# Minibinder mutations at a Paenibacillus NUDIX hydrolase interface

Target, a NUDIX hydrolase from Paenibacillus: MAVVRVFVRDDRDRVLLVQTRHKHMDGHYWIVPGGMIEEGEYSRDAAIREVQEETGLRITIKRLVWVEESKNDEGRIGSIYYFVAEAANGAPIVGYDPELPENGQKIIDVAYKSRDEIQRLEKVYPEIMKHDDFWAIMEADAHDPYVTRPSRGFGHD

Starting binder, 66 residues: MVRVTIERDPEAGLVRVTVQSDDDPEPISGEVIDDDEPFSAVMKSDNVYAHAFMDEGLLSVFIFER

In silico complex, binder last:
């Protein structure tokens, strides 16, 4: 099981976010575009596909910034790939799932958000975008993508 | 050095993340909900900022050391 998340940046240092409905409560949250890597799909291709589906934007992958591995509740290892990208075309367009009714659409808005705007959002994921270290890493030329160093232990000891 | 421990409670649908820096006298911890919505927890000490992020049933633990 693998997931991609994409920090799509514009030329004003904003980050592309999608506004998504909660499934189990009223309201919504902002999240970077992404989703599950499909069977037989490379991670870069999944990132490009997910951004296109959710926002209409065609992107160029610039950097792999983080890779995380974790065990799920069944003990299987999954991976999350975090990319930095730039869009090749103009304004984003809210993605639409034709199999869902209009009031059942998960994505309800798409926008580039500045650092200051992100700081003011009540719910934004990943929340590291509210931290100065995230922005320092975005500005750095080199970065070890295994920046988190959790023990790989799962379950109770 | 920073040690991370991840403890899953499948009955409660929670995952507890504990972060121990060698420079801290006590560990810090937080919990995230493991369901089909994103969830995060921020854990801070004088020496460590840690962020647990549950996404699509996969956990990321971001650690920034001071």
């Amino acid at each position: 099981m693998a997931v991609v998340r994409v920090f799509v940046r514009d030329d004003r240092d904003r980050v592309l976010l999608v506004q998504t409905r909660h499934k189990h409560m009223d309201g919504h949250y902002w999240i970077v575009p992404g989703g599950m890597i499909e069977e037989g799909e490379y991670s870069r291709d999944a990132a490009i596909r997910e951004v296109q589906e959710e926002t209409g934007l065609r992107i160029t992958i610039k950097r792999l910034v983080w890779v995380e591995e974790s065990k799920n509740d069944e003990g299987r290892i999954g991976s999350i790939y975090y990319f930095v990208a730039e869009a090749a075309n103009g304004a984003p367009i809210v993605g639409y799932d034709p199999e869902l009714p209009e009031n059942g659409q998960k994505i309800i808005d798409v926008a580039y958000k500045s650092r200051d705007e992100i700081q003011r959002l009540e719910k934004v994921y990943p929340e590291i975008m509210k931290h100065d270290d995230f922005w320092a890493i975005m500005e750095a030329d080199a970065h070890d993508p295994y920046v988190t160093r959790p023990s790989r232990g799962f379950g109770h000891d | 050095m920073v040690r991370v421990t991840i403890e899953r409670d499948p009955e409660a649908g929670l995952v507890r993340v504990t972060v121990q820096s060698d420079d801290d006298p006590e560990p810090i911890s937080g919990e995230v909900i493991d369901d089909d919505e994103p969830f995060s927890a921020v854990m801070k000490s004088d020496n460590v900022y840690a962020h647990a992020f549950m996404d699509e049933g996969l956990l990321s633990v971001f650690i920034f050391e001071r």

The binder's strands lay across target strand residues, including Val3, Arg5, Trp66 and Tyr82, and the stretch from Tyr125 to Ile137. A binder loop met the target's His22, Lys23 and His24. All structures and changes in binding came from computation, not experiment. Each design added mutations to the incumbent, the best binder so far, and was compared with it.

## 1. V4L and S60Q

Predicted affinity was lower with V4L and S60Q, and the starting binder remained the incumbent. On strand 6, Gln60 kept serine's hydrogen bond to target Tyr82 and added packing against target Ile80 and Tyr82. Position 4 was peripheral before and after. These contacts did not explain the decline.

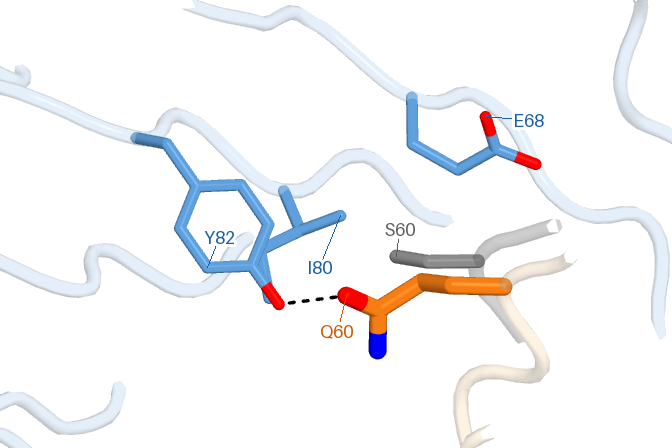
S60Q near target Glu68, Ile80 and Tyr82, with the old side chain gray, the new one orange and target residues blue. Each close-up shows one of several predicted models, with close polar atoms joined by dashes; the text goes by what most predictions agree on, which may be fewer bonds.

## 2. F39S and Y49L

F39S with Y49L was predicted to be beneficial, and both were carried forward. Leu49, on strand 5, retained tyrosine's contact with target His131 and also reached Asp133. Position 39 only grazed target Tyr125 either way, so its aromatic ring had probably contributed little. Binder Arg8 also gained a salt bridge to target Asp73.

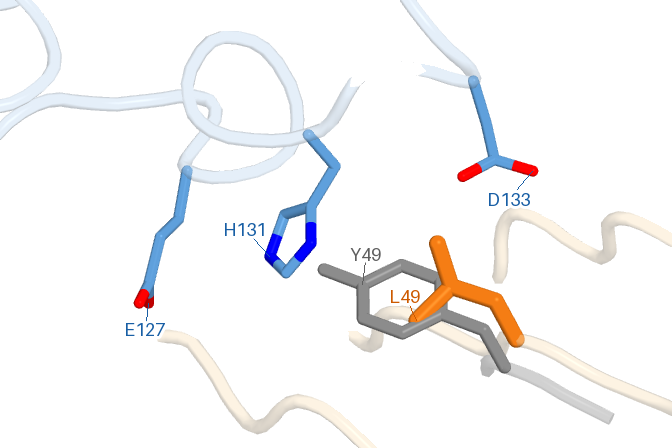
Y49L beside target Glu127, His131 and Asp133.

## 3. L49F and D55E

Predicted binding was much weaker with L49F and D55E, which were discarded. Phe49 added contact with target Ile128, and Glu55 preserved aspartate's salt bridge to target Arg5. However, binder Glu56 left the target's Arg5 and Val3 for Lys23. The longer acid at 55 may have disturbed its neighbor, although Phe49 could also have been responsible.

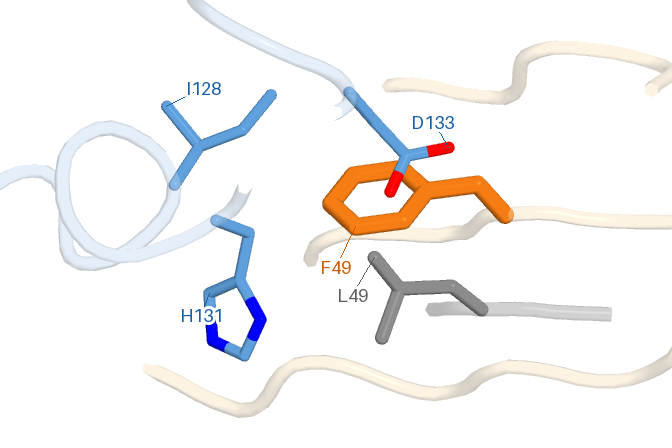
L49F with target Ile128, His131 and Asp133.

## 4. E37T and S39W

The modelled interface deteriorated sharply with E37T and S39W, and neither was kept. In the binder loop, Glu37 had hydrogen-bonded to target His22 and the backbone of Lys23 and His24. Threonine, shorter and uncharged, apparently could not reach these partners, and binder Asp36 lost its salt bridge to target Lys23. Trp39 made no more use of target Tyr125 than serine had.

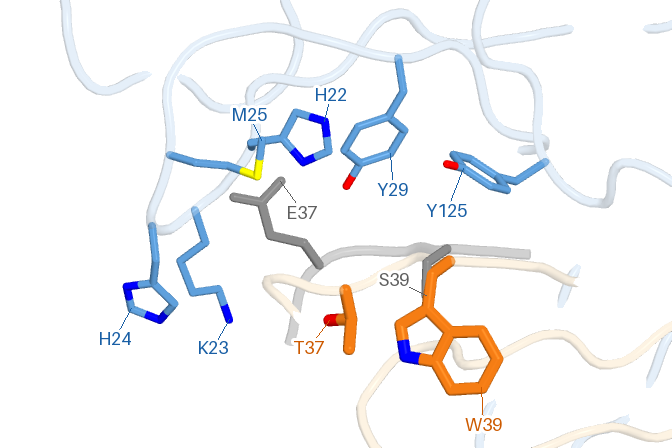
E37T and S39W near target His22, Lys23, His24 and Tyr125.

## 5. L49I and L58Q

Together, L49I and L58Q were predicted to be neutral, leaving the incumbent in place. Ile49 gave up leucine's packing on target His131. On strand 6, Gln58 still lay against target Val3, Gly78 and Ile80, while its amide formed hydrogen bonds to the backbone of target Met1 and Ser79. Those bonds may have offset lost hydrophobic contact.

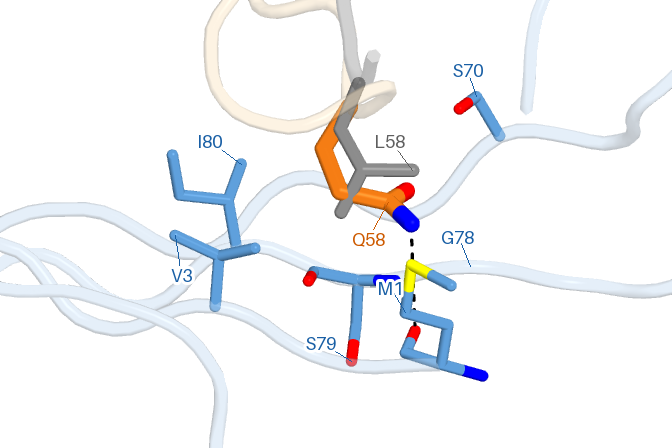
L58Q among target Met1, Val3, Gly78, Ser79 and Ile80.

## 6. M43F and L49Y

M43F and L49Y gave higher predicted affinity and a new incumbent. The restored Tyr49 packed on target His131 but lacked leucine's contact with Asp133. Position 43, on strand 4, had no consistent target contact as either residue. Elsewhere, binder Phe62 and the Ile63 backbone engaged target Thr148. Since tyrosine had been replaced in an earlier improvement, an indirect effect of Phe43 was plausible but unproven.

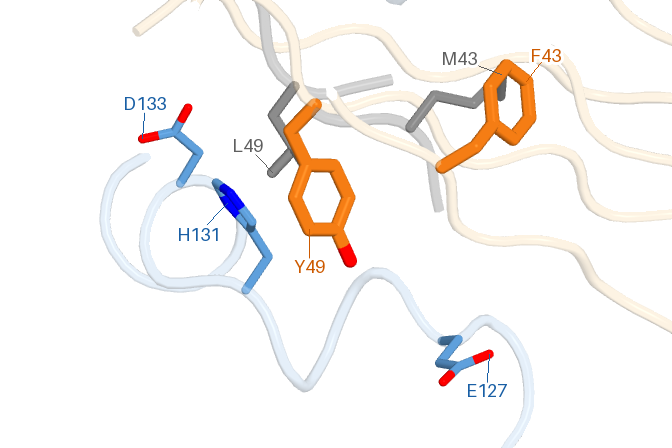
L49Y and M43F, with target Glu127, His131 and Asp133.

## 7. V4A and D55R

The predicted effect of V4A and D55R was strongly negative, so both were dropped. No reliable binding arrangement emerged. Val4 had only skimmed target Arg149, whereas Asp55, on strand 5, had paired with target Arg5. Reversing that charge probably turned attraction into repulsion, though alanine might also have loosened the binder's fold.

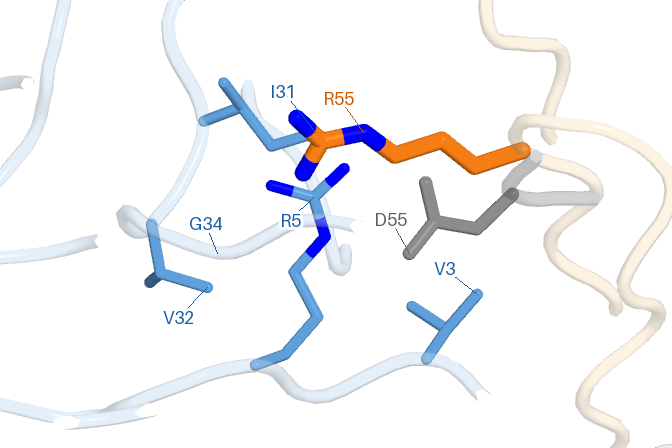
D55R laid onto the earlier design's pose, near target Val3, Arg5 and Ile31.

## 8. D55L and E56K

With D55L and E56K, predicted binding was far weaker, and the incumbent stood. The binder could not be placed with confidence. Leucine removed the charge that had paired with target Arg5, and lysine replaced a loop glutamate that had rested on target Val3. Losing both acids and adding a positive charge probably suited the arginine's surroundings poorly.

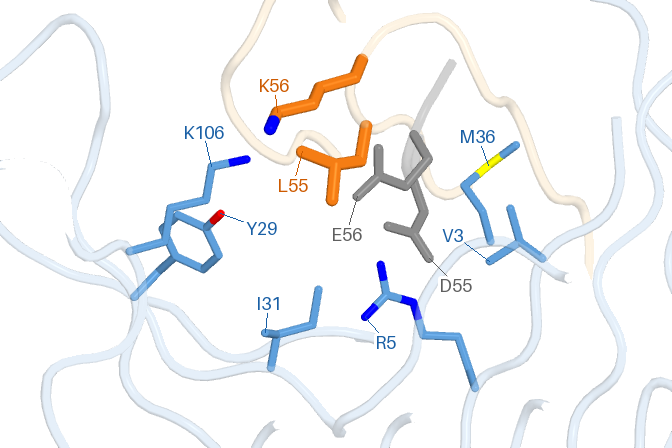
E56K and D55L with target Val3, Arg5 and Met36.

## 9. V2Y and V42K

V2Y with V42K was predicted to be deleterious and was set aside. Val42, on strand 4, had packed against target Glu127. Lysine might have paired with that acid, but made no lasting contact. Tyr2 lost valine's faint contacts with target Ser151 and Gly153, and the binder's hold on target Thr148 also disappeared.

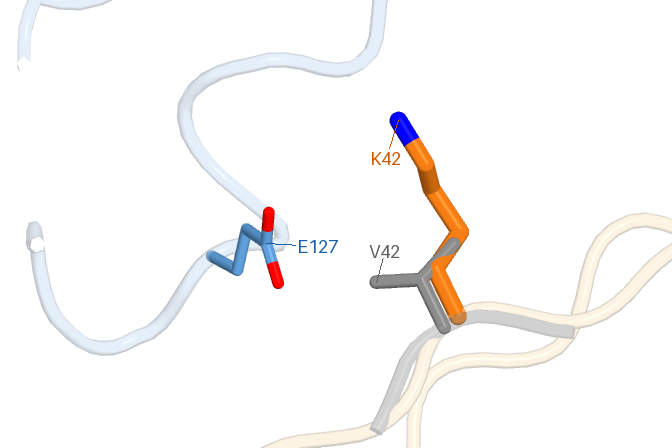
V42K near target Glu127.

## 10. L58F and S60P

Predicted affinity was much lower for L58F with S60P, and the pair was rejected. Phe58 kept most of leucine's contacts but missed target Ile80. Pro60 still touched target Glu68 but lost serine's hydrogen bond to target Tyr82. Proline lacks a backbone NH and fits strands poorly, so it may have distorted strand 6, where binder Phe62 and Ile63 lost contact with target Thr148.

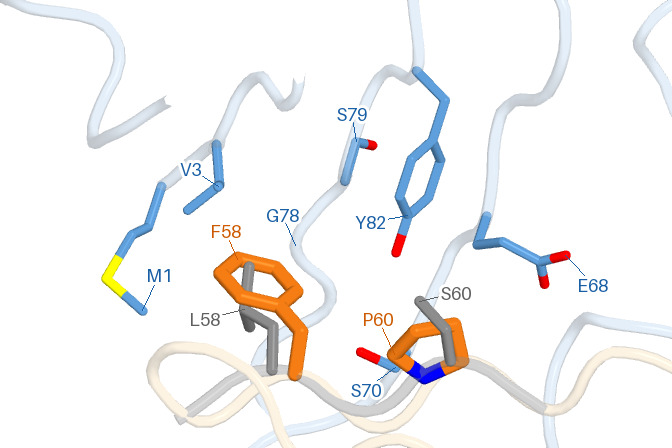
L58F and S60P with target Met1, Val3, Glu68 and Tyr82.

## 11. H51N and L58F

The modelled interface improved with H51N and L58F, and this design became the incumbent. Phe58 kept all of leucine's partners and extended to target Ala2 and Met36, apparently filling the patch more fully. On strand 5, Asn51 packed less widely than histidine but hydrogen-bonded to the backbone of target Ile128 as well as Glu127. The result pointed to proline as the likelier problem in design 10.

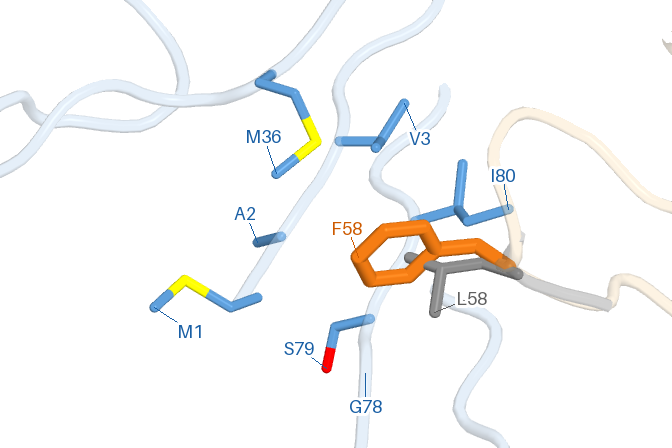
L58F among target Met1, Ala2, Val3, Met36 and Ile80.

## 12. E37P and Y49F

E37P and Y49F had a large negative predicted effect and were not retained. Pro37 lost glutamate's whole network with target His22, Lys23 and His24, binder Asp36 lost its hydrogen bond to target His24, and the binder shifted. Phe49 added contacts with target Ile128 and Asp133. As in design 4, losing the loop's polar anchor was a likely cause, although Phe49 had also appeared in an earlier steep decline.

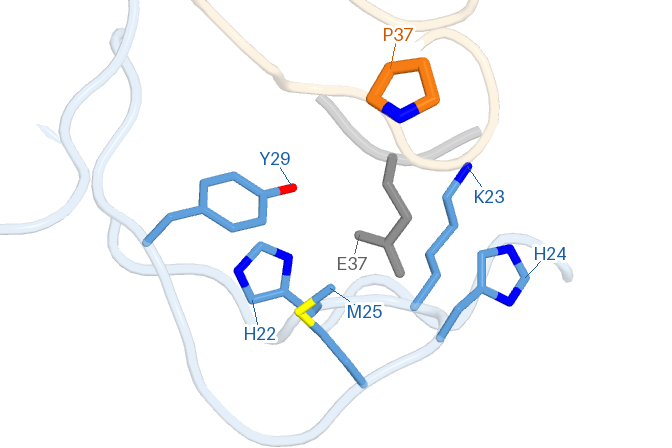
E37P beside target His22, Lys23 and His24.

## 13. R8Q and F64N

R8Q with F64N was predicted to be highly deleterious, and the incumbent was unchanged. The modelled placement was unreliable. On strand 1, Arg8 had hydrogen-bonded to the backbone of target Lys71 and packed on Asn72 and Asp73. On strand 6, Phe64 had covered a largely hydrophobic patch including target Trp66, Ile128 and Ile137. Small, polar asparagine probably could not replace that ring, and glutamine lacked arginine's reach and charge.

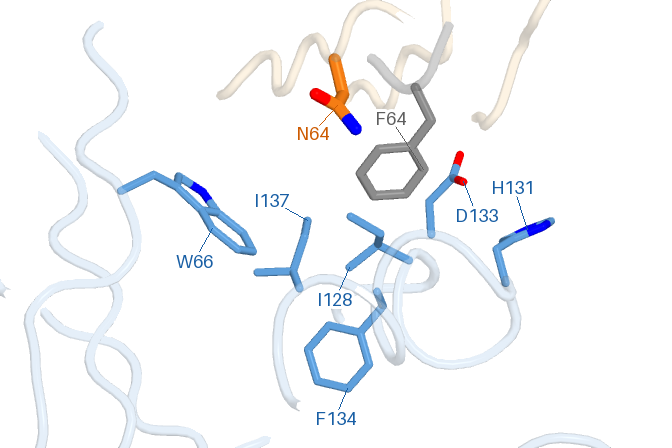
F64N with target Trp66, Ile128, His131 and Ile137.

## 14. E37D and F53I

Predicted binding was much weaker after E37D and F53I, so neither went forward. No dependable pose was found. Aspartate kept the charge of Glu37 but may have been too short to reach target His22, Lys23 and His24. Isoleucine removed a strand 5 ring that had packed on target Tyr125 and Pro126. Either change could have accounted for the loss.

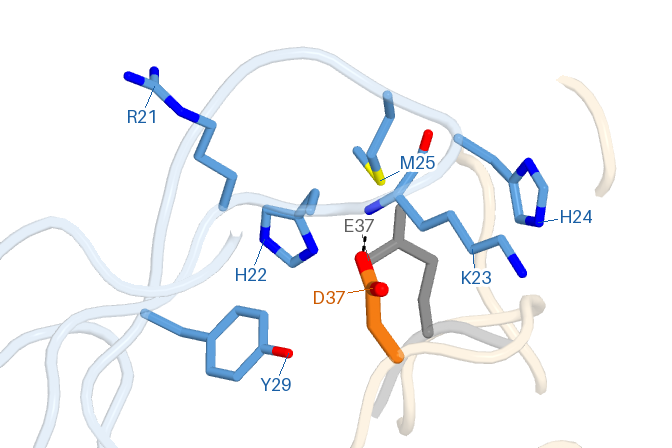
E37D near target His22, Lys23 and His24.

## 15. P10Y and F58L

P10Y and F58L left predicted affinity essentially unchanged, and the incumbent was retained. Loop residue Tyr10 kept proline's packing on target Asp73 and added a hydrogen bond to its backbone. Leu58 lost target Met36 but kept the rest of the patch. The effects may have cancelled, or both may have been small, with Asn51 supplying much of the gain in design 11.

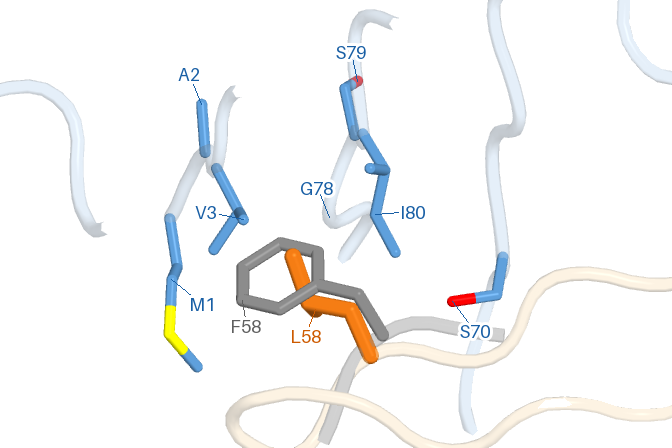
F58L among target Met1, Ala2, Val3 and Ile80.

## 16. M1Y and V61F

The modelled interface deteriorated with M1Y and V61F, and both were discarded. Binder position 1 had no stable target contact either way. Val61 had made a backbone hydrogen bond to target Glu68, which Phe61 only brushed. Valine favors strands, and the bulkier ring may have displaced strand 6. Binder Asp36 also lost its hydrogen bond to target His24.

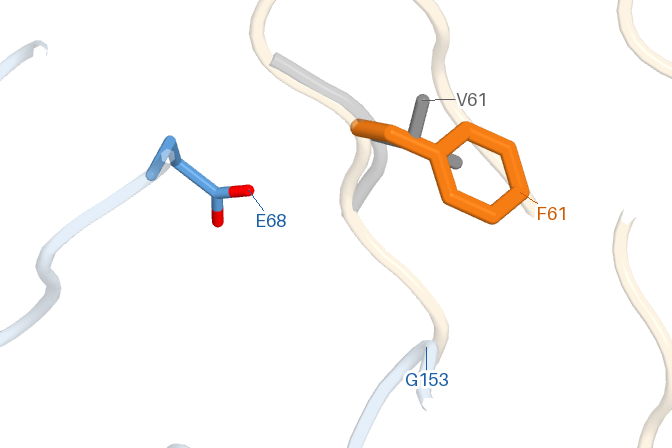
V61F near target Glu68 and Gly153.

## The best design and what the target favors

Design 11 was the overall best, with F39S, M43F, H51N and L58F relative to the start. Its predicted binding was much stronger than the starting binder's, and its interface was modelled with confidence.

Final binder: MVRVTIERDPEAGLVRVTVQSDDDPEPISGEVIDDDEPSSAVFKSDNVYANAFMDEGFLSVFIFER

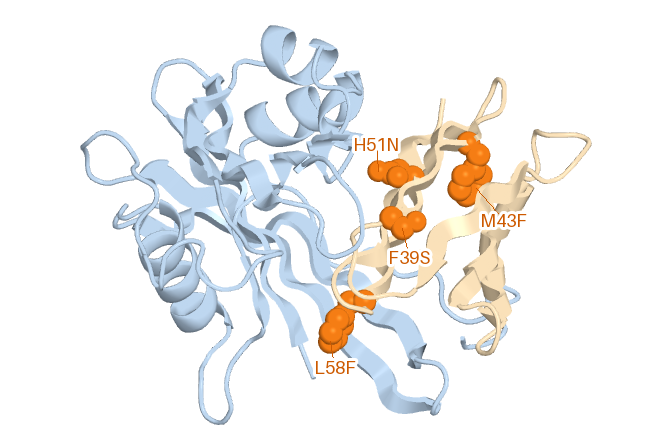
The final complex, with the target pale blue, the binder pale orange and side chains that differ from the start as orange spheres.

Mutations came in pairs, so individual preferences remained inferences. The predictions favored two acidic anchors on the binder: Glu37, long enough to reach target His22 to His24, and Asp55, backed by Glu56, against target Arg5. They favored aromatic packing from Phe53 on target Tyr125 and Pro126, and from Phe62 and Phe64 around target Trp66 and Ile128. Position 58, over target Val3 and Ile80, accepted phenylalanine, leucine or glutamine, while tyrosine or leucine suited position 49 beside target His131.

Hydrogen bonds completed the interface: Asn51 to the backbone of target Glu127 and Ile128, Ser60 to target Tyr82, Arg8 to the target Lys71 backbone, and the Val61 backbone to target Glu68. The predictions argued against shortening Glu37, removing the charge at 55, putting proline in strand 6, making position 64 small and polar, and adding bulk at 60 or 61.